User: The target is barrier-to-autointegration factor 1: MSGNKEGPPTTSQKHRDFVSEPMGNRSVRDVPGIGPAHGRTLEEKGMPRADQMLGDYLKRGRDQGQFQDNLKNTTGANAKHQRDAYNGMKEWTDNNM

The starting nanobody, numbered sequentially rather than by an antibody scheme, is: ELQLVESGGGLVQAGGSLTVSCAASGRTSSIAFMGWSRQAPGKERELVAVIDTGGSAIYADTVKGRFTISRDNAKNTLYLQMNSLKPEDTAMYYCAALSRGGALYVYWGQGTQVTVSG

Structure prediction before any mutation:
Amino acid sequence: MSGNKEGPPTTSQKHRDFVSEPMGNRSVRDVPGIGPAHGRTLEEKGMPRADQMLGDYLKRGRDQGQFQDNLKNTTGANAKHQRDAYNGMKEWTDNNM
Amino acid sequence: ELQLVESGGGLVQAGGSLTVSCAASGRTSSIAFMGWSRQAPGKERELVAVIDTGGSAIYADTVKGRFTISRDNAKNTLYLQMNSLKPEDTAMYYCAALSRGGALYVYWGQGTQVTVSG
């Protein structure tokens, strides 16, 4: 059996910073996968803070599909950005809950 | 600030039931979510259930249908009713609260031991 690479996914510094620290008052723009344009859209739609996105994630039962679909419908985020945000929320809760 | 105290753990036979409780005191008005996590010896901590202030709950697949989380907002007390207990449910059960008083913080209790004998 070759050494199947189930090692850590390539994570951005933004991801590592997000999941390793308290949620605090962090901006939704601090969430992995949320850039300036999508962050602006979320702010305009009443979701300026990361803890609000965490709340949405939890209310959807931590369901990947529902969370990512909502983010796509809200911001138009591509699949990678949807997945990055989901993984950030999942790992944050795994580490902090 | 915010303090959480679990109680109600103990020894129970497989197939039995047990309720654990978590009393919250201090800055309880800022609690957005409460939940239960558990950790068995040699295993990673597992989120068991989470409930919001409106009573909407989510469960880990391993306990769905057997465990019920509830909260009494007036008493600031969280409950976990555990039915159909199995030896693999043996763990230290920890109460957690996600509090937003200006910034979101997670607070933990000391844990209460649940032991299920088969």

All structures and effects on binding here are computed, not measured. What does p.Ile58Trp do in the binder?

Advisor: This candidate ranks far better than the start and becomes the parent. In CDR2, Ile58 rests against target Gly61, while tryptophan reaches both Gly61 and Arg62 of that loop. Binder Leu47 loses its own contact with target Arg62, but the broad ring may more than compensate.

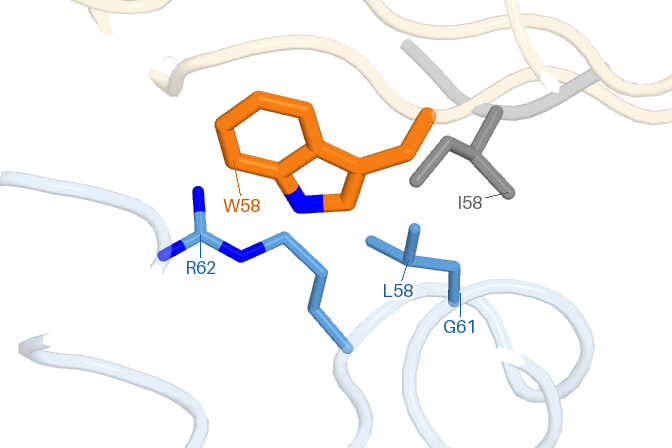
The p.Ile58Trp site, with the old side chain gray, the new one orange, and target Leu58, Gly61 and Arg62 blue. These views use one predicted model apiece and draw its polar contacts as dashes; the description keeps to bonds found in a majority of the models.

User: How does p.Phe33Leu fare?

Advisor: It scores far below the parent. Phe33, in CDR1, lies against Gly55, Leu58 and Lys59 on a target helix. The leucine candidate has no reliable predicted pose, so its contacts are unknown, but hydrophobicity alone seems insufficient here.

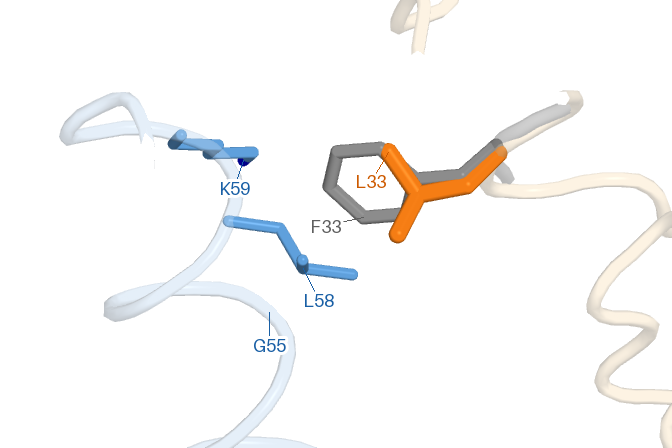
The p.Phe33Leu candidate laid onto the parent's pose, with target Gly55, Leu58 and Lys59.

User: And p.Phe33Lys?

Advisor: Predicted affinity decreases sharply, and the binder cannot be placed with confidence. Lysine removes the ring and would bring a positive charge near target Lys59, either of which could be costly.

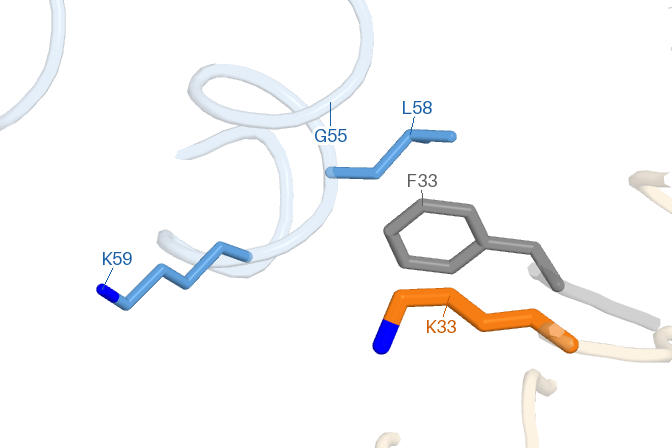
The p.Phe33Lys site beside target Gly55, Leu58 and Lys59.

User: What about p.Gly102Asp?

Advisor: It ranks about level with the parent and is not kept. Glycine and aspartate at this CDR3 position both only graze target Asn25, so the added charge appears to have little to interact with.

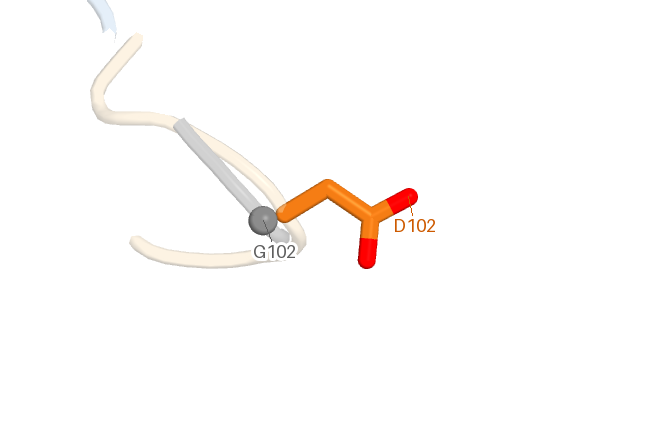
A close-up of p.Gly102Asp, with no target residue near enough to draw.

User: What happens with p.Phe33Gln?

Advisor: The candidate ranks far worse, with no dependable pose. Hydrophobic, charged and neutral polar replacements all fall short, which suggests that the flat ring matters. Target Gly55 has no side chain and plausibly leaves a patch of helix for an aromatic face to cover.

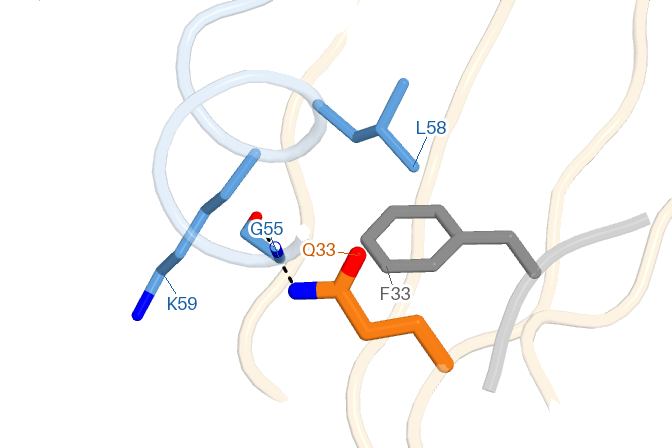
The p.Phe33Gln site with target Gly55, Leu58 and Lys59.

User: How does p.Leu98Phe compare?

Advisor: It is predicted to diminish binding greatly. Leu98, in CDR3, touches the target's last residue, Met97. With phenylalanine the binding arrangement becomes uncertain, perhaps because a rigid ring cannot fit the space that leucine occupies.

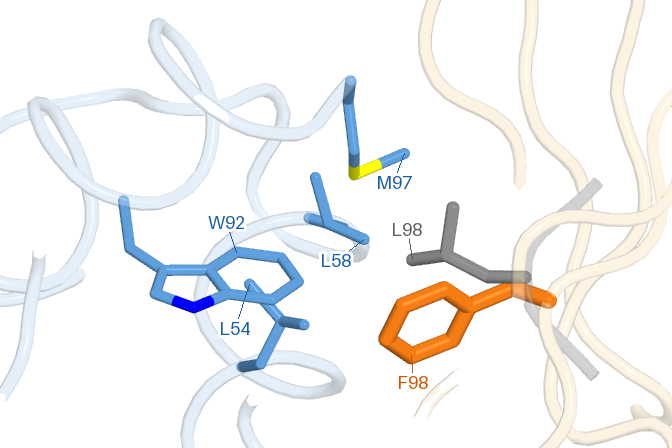
The p.Leu98Phe site among target Leu54, Leu58, Trp92 and Met97.

User: What does p.Ala103Tyr do?

Advisor: It scores far below the parent. Tyrosine keeps the contact that this CDR3 alanine makes with target Gly24, but binder Arg100 loses its salt bridge to target Asp51. The extra bulk may shift the loop and disturb that nearby charge pair.

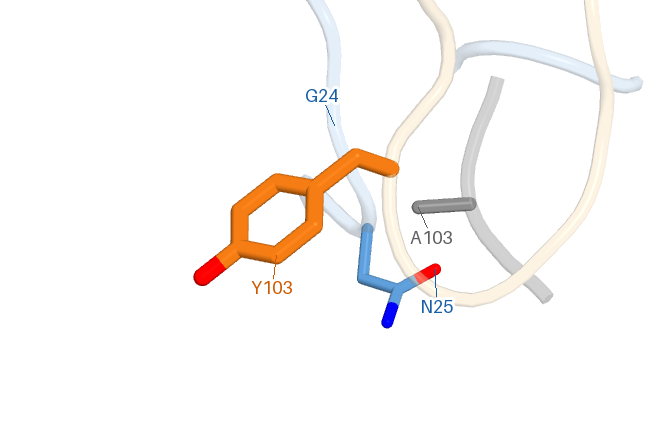
The p.Ala103Tyr site next to target Gly24 and Asn25.

User: And p.Val50Pro?

Advisor: This mutation is predicted to boost binding, and it joins Trp58 in the parent. Val50, in CDR2, only brushes target Met97, and proline is just as marginal against target Leu58 and Arg62.

The larger changes lie nearby. Binder Leu47 now leans on target Arg62 and hydrogen-bonds to it through its own backbone. Binder Trp58 trades its contact with target Arg62 for a hydrogen bond to the backbone of target Lys59. Proline restricts backbone geometry, so it probably acts by repositioning its neighbours.

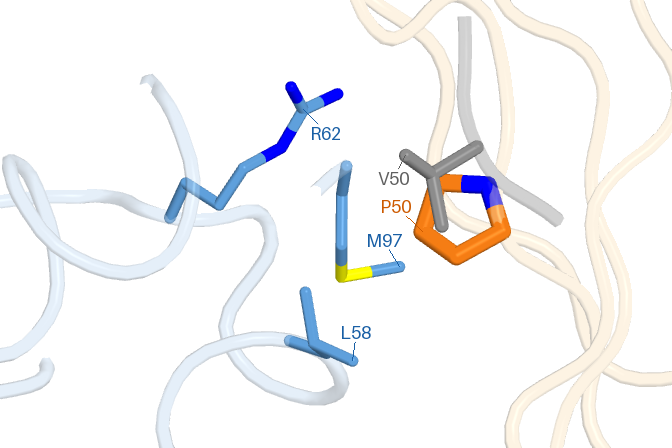
The p.Val50Pro site with target Leu58, Arg62 and Met97.

User: What is the effect of p.Trp58Ser?

Advisor: Predicted affinity decreases steeply. In this parent, tryptophan covers target Leu58, Lys59 and Gly61 and bonds to the Lys59 backbone. Serine touches target Gly61 and bonds to the backbone of target Leu58 instead. Packing also disappears between binder Phe33 and target Lys59, and between binder Arg100 and target Asp51, so this parent may rely on the ring to stay seated.

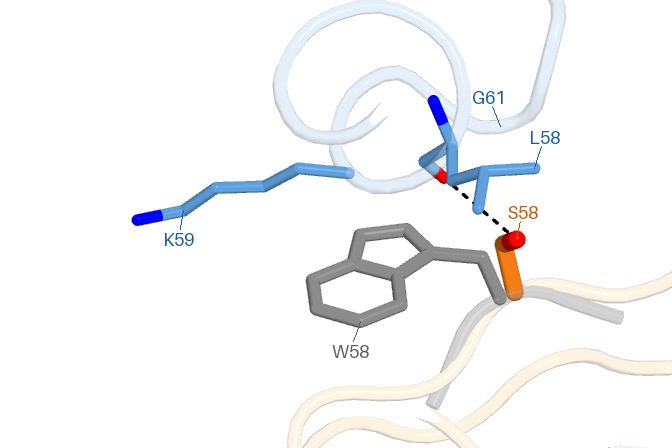
The p.Trp58Ser site beside target Leu58, Lys59 and Gly61.

User: How does p.Gly102Asp fare with Pro50 present?

Advisor: It again scores about the same, and the parent keeps glycine. Both residues hydrogen-bond to target Asn25 through their backbone, an interaction that needs no particular side chain.

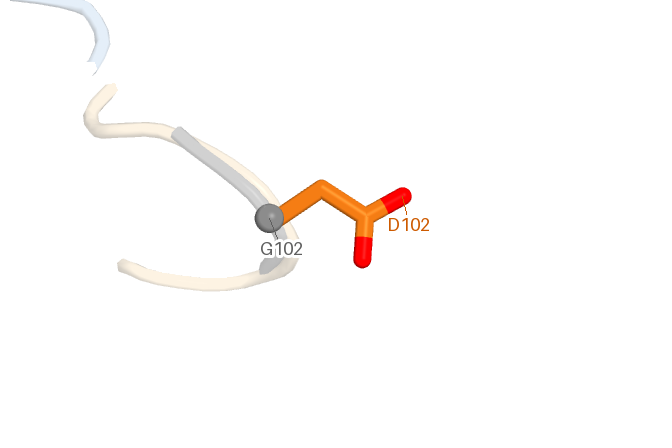
The p.Gly102Asp site, with no target residue within drawing range.

User: What about p.Ala103Leu?

Advisor: It ranks far worse. Alanine sits against target Gly24, whereas the leucine candidate yields no trustworthy pose. Together with the tyrosine result, this suggests that CDR3 approaches the target too closely here for a large side chain.

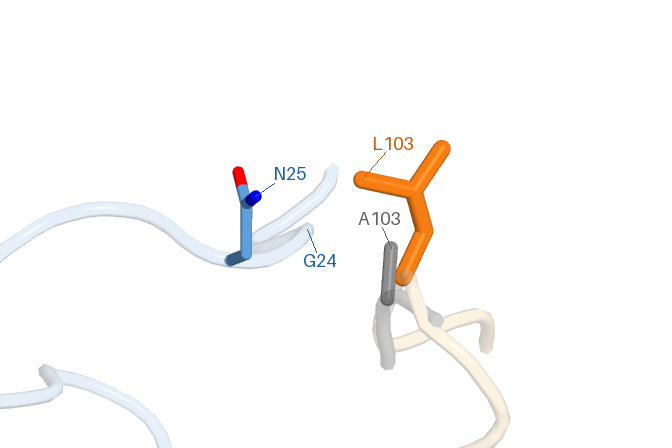
The p.Ala103Leu site with target Gly24 and Asn25.

User: And p.Leu98Trp?

Advisor: This candidate scores far below the parent. Its placement is too uncertain to say what replaces leucine's contact with target Met97. Tryptophan is larger still than phenylalanine, and both results fit a space too tight for aromatic rings.

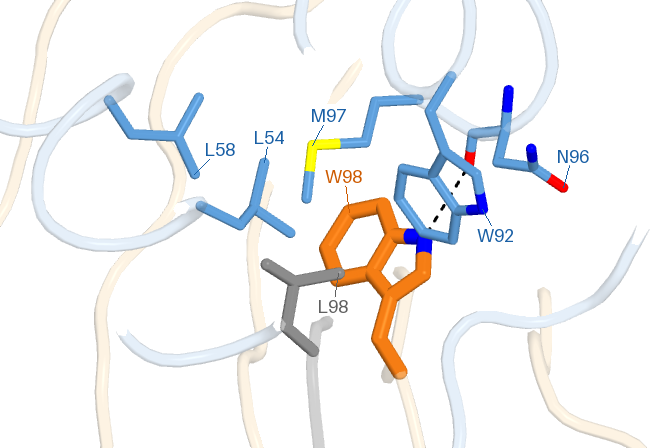
The p.Leu98Trp site among target Leu54, Leu58, Trp92, Asn96 and Met97.

User: What does p.Arg100Asn do?

Advisor: It is predicted to diminish binding substantially. Arg100, in CDR3, lies against target Arg49 and Asp51 and forms a salt bridge with the latter. Asparagine makes only a hydrogen bond to that aspartate. Arginine's charge and reach seem to outweigh any repulsion from target Arg49.

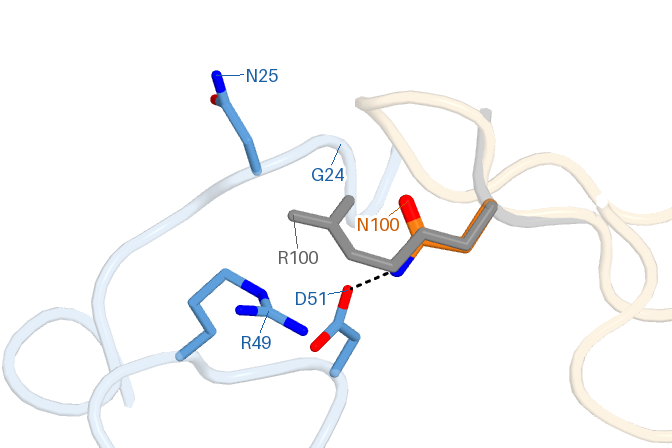
The p.Arg100Asn site with target Gly24, Asn25, Arg49 and Asp51.

User: How about p.Leu104Asp?

Advisor: The candidate ranks far worse. Leu104, in CDR3, nestles against target Met23 and Asp51 and shares a backbone-to-backbone hydrogen bond with target Gly24. Aspartate holds no stable contact, possibly because it lacks the hydrophobic surface and is repelled by target Asp51.

Binder Tyr105 moves against target Met23, Gly24 and Trp92, while binder Phe33, Arg100 and Ala103 lose their packing with target Lys59, Asp51 and Gly24, respectively. The loop appears to rearrange without recovering what it loses.

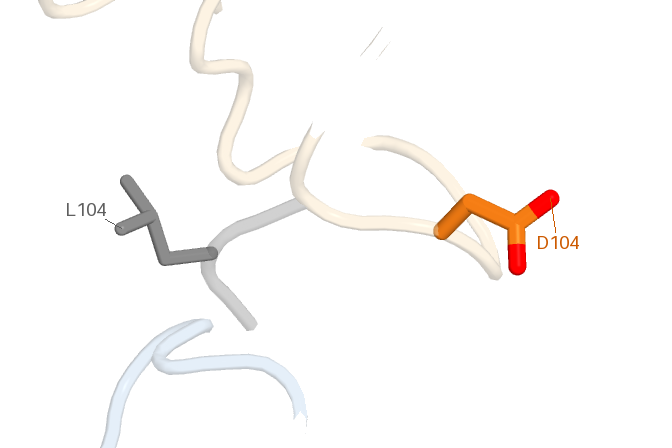
The p.Leu104Asp site with the parent laid onto the new pose and no target residue close enough to draw.

User: What happens with p.Ala103Glu?

Advisor: Predicted affinity decreases greatly, and no convincing pose emerges. Glutamate puts both length and charge where alanine meets target Gly24. Since uncharged tyrosine and leucine also rank far worse, size is the likelier common cause.

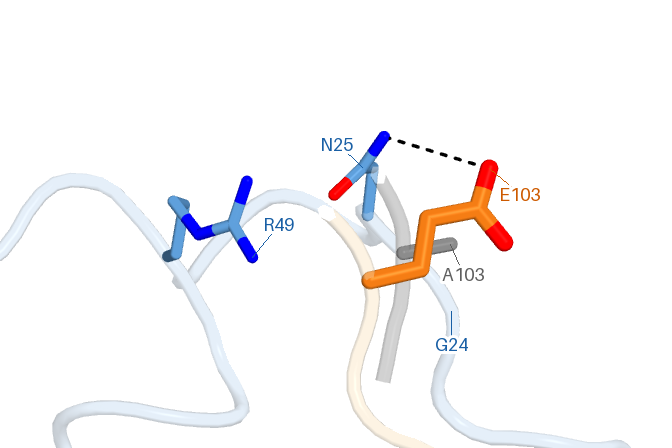
The p.Ala103Glu site near target Gly24, Asn25 and Arg49.

User: And p.Trp58Lys?

Advisor: It scores below the parent, though by less than serine does. Lysine retains the contact with target Gly61 but gives up those with target Leu58 and Lys59, including the hydrogen bond. Binder Arg100 also loses its packing against target Asp51. The long lysine chain may replace part of the ring's surface.

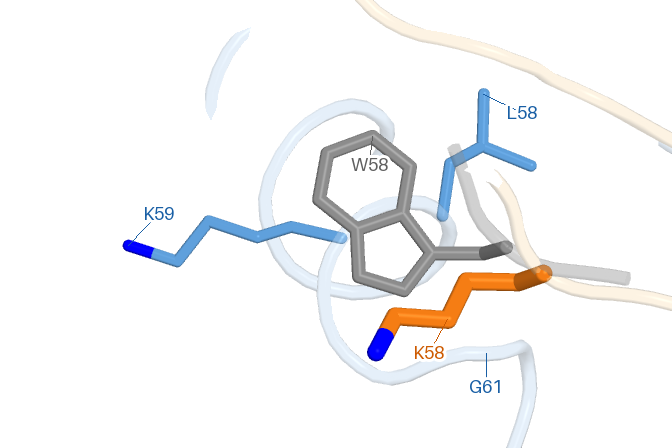
The p.Trp58Lys site with target Leu58, Lys59 and Gly61.

User: How does p.Arg100Gly compare?

Advisor: It ranks far worse and leaves the pose unresolved. Glycine cannot form the salt bridge to target Asp51 and may also make CDR3 floppier. As with asparagine, losing the long, positively charged side chain is a plausible explanation.

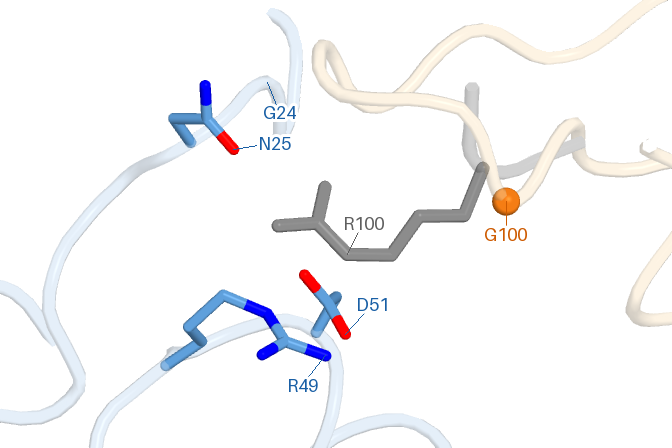
The p.Arg100Gly candidate laid onto the parent's pose, with target Gly24, Asn25, Arg49 and Asp51.

User: What about p.Ala32Thr?

Advisor: Predicted affinity increases, and this candidate becomes the parent. Neither alanine nor threonine at this CDR1 position makes a lasting contact with the target. Binder Arg100 loses its packing against target Asp51 but keeps the salt bridge. The contacts do not explain the gain.

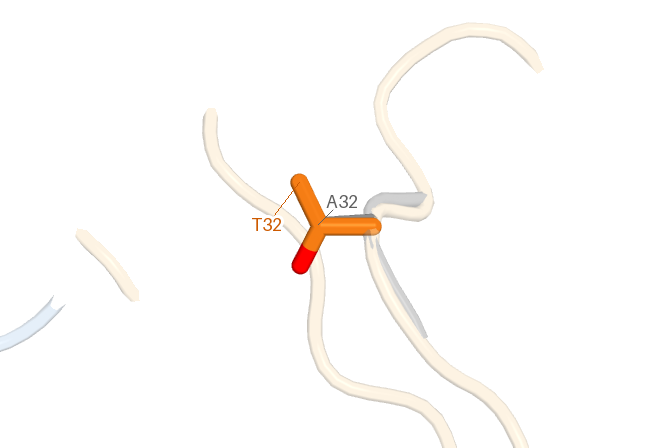
A close-up of p.Ala32Thr, with no target residue near enough to show.

User: How does p.Trp58Ser fare with Thr32 present?

Advisor: It ranks about level with the parent, which keeps Trp58. Serine touches only target Gly61, giving up tryptophan's contacts with target Leu58 and Lys59, and binder Asp52 loses its packing against that lysine.

The same mutation is very costly with Ala32, so the ring's value depends on the rest of the binder. This time binder Phe33 stays against target Lys59. Neighbouring Thr32 might help to steady it, but that is an inference.

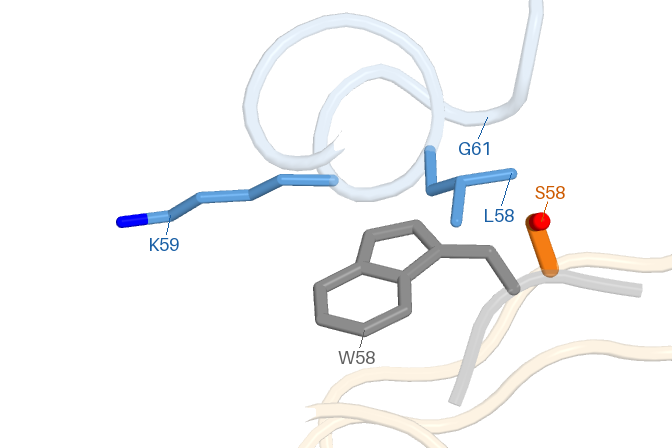
A close-up of p.Trp58Ser with target Leu58, Lys59 and Gly61.

User: Which candidate ranks best overall, and what does this target want from a binder?

Advisor: The best is p.Ala32Thr/p.Val50Pro/p.Ile58Trp, which scores far above the start and has a confidently predicted interface. Its sequence is: ELQLVESGGGLVQAGGSLTVSCAASGRTSSITFMGWSRQAPGKERELVAPIDTGGSAWYADTVKGRFTISRDNAKNTLYLQMNSLKPEDTAMYYCAALSRGGALYVYWGQGTQVTVSG

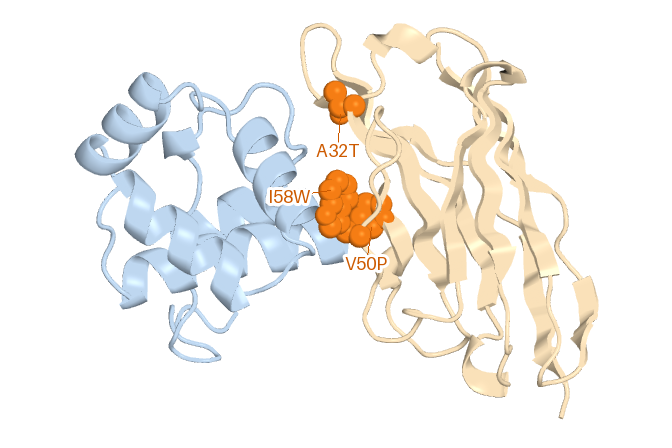
The whole final complex, with the target pale blue, the binder pale orange and the side chains that differ from the start as orange spheres.

The predictions favor an aromatic ring at binder position 33, where phenylalanine covers target Gly55, Leu58 and Lys59. In CDR3 they favor leucine at 98 against target Met97, arginine at 100 paired with target Asp51, a small alanine at 103 against target Gly24, and a hydrophobic leucine at 104 against target Met23. Binder position 102 accepts either glycine or aspartate.

Around that core, binder Asp52 forms a salt bridge with target Lys59. Framework residues Ser37, Arg45, Leu47 and Trp108 gather around target Met97, with Leu47 also holding target Arg62. None of these binder positions is varied, so their preferences remain open.

Proline at binder position 50 and threonine at 32 are favored despite little or no direct contact. Tryptophan at 58 is the most dependable choice across parents, although serine does about as well once Thr32 is present.

The predictions argue against replacing the ring at binder position 33, putting aromatic bulk at 98, removing the long positive side chain at 100, enlarging 103, or placing an acidic residue at 104.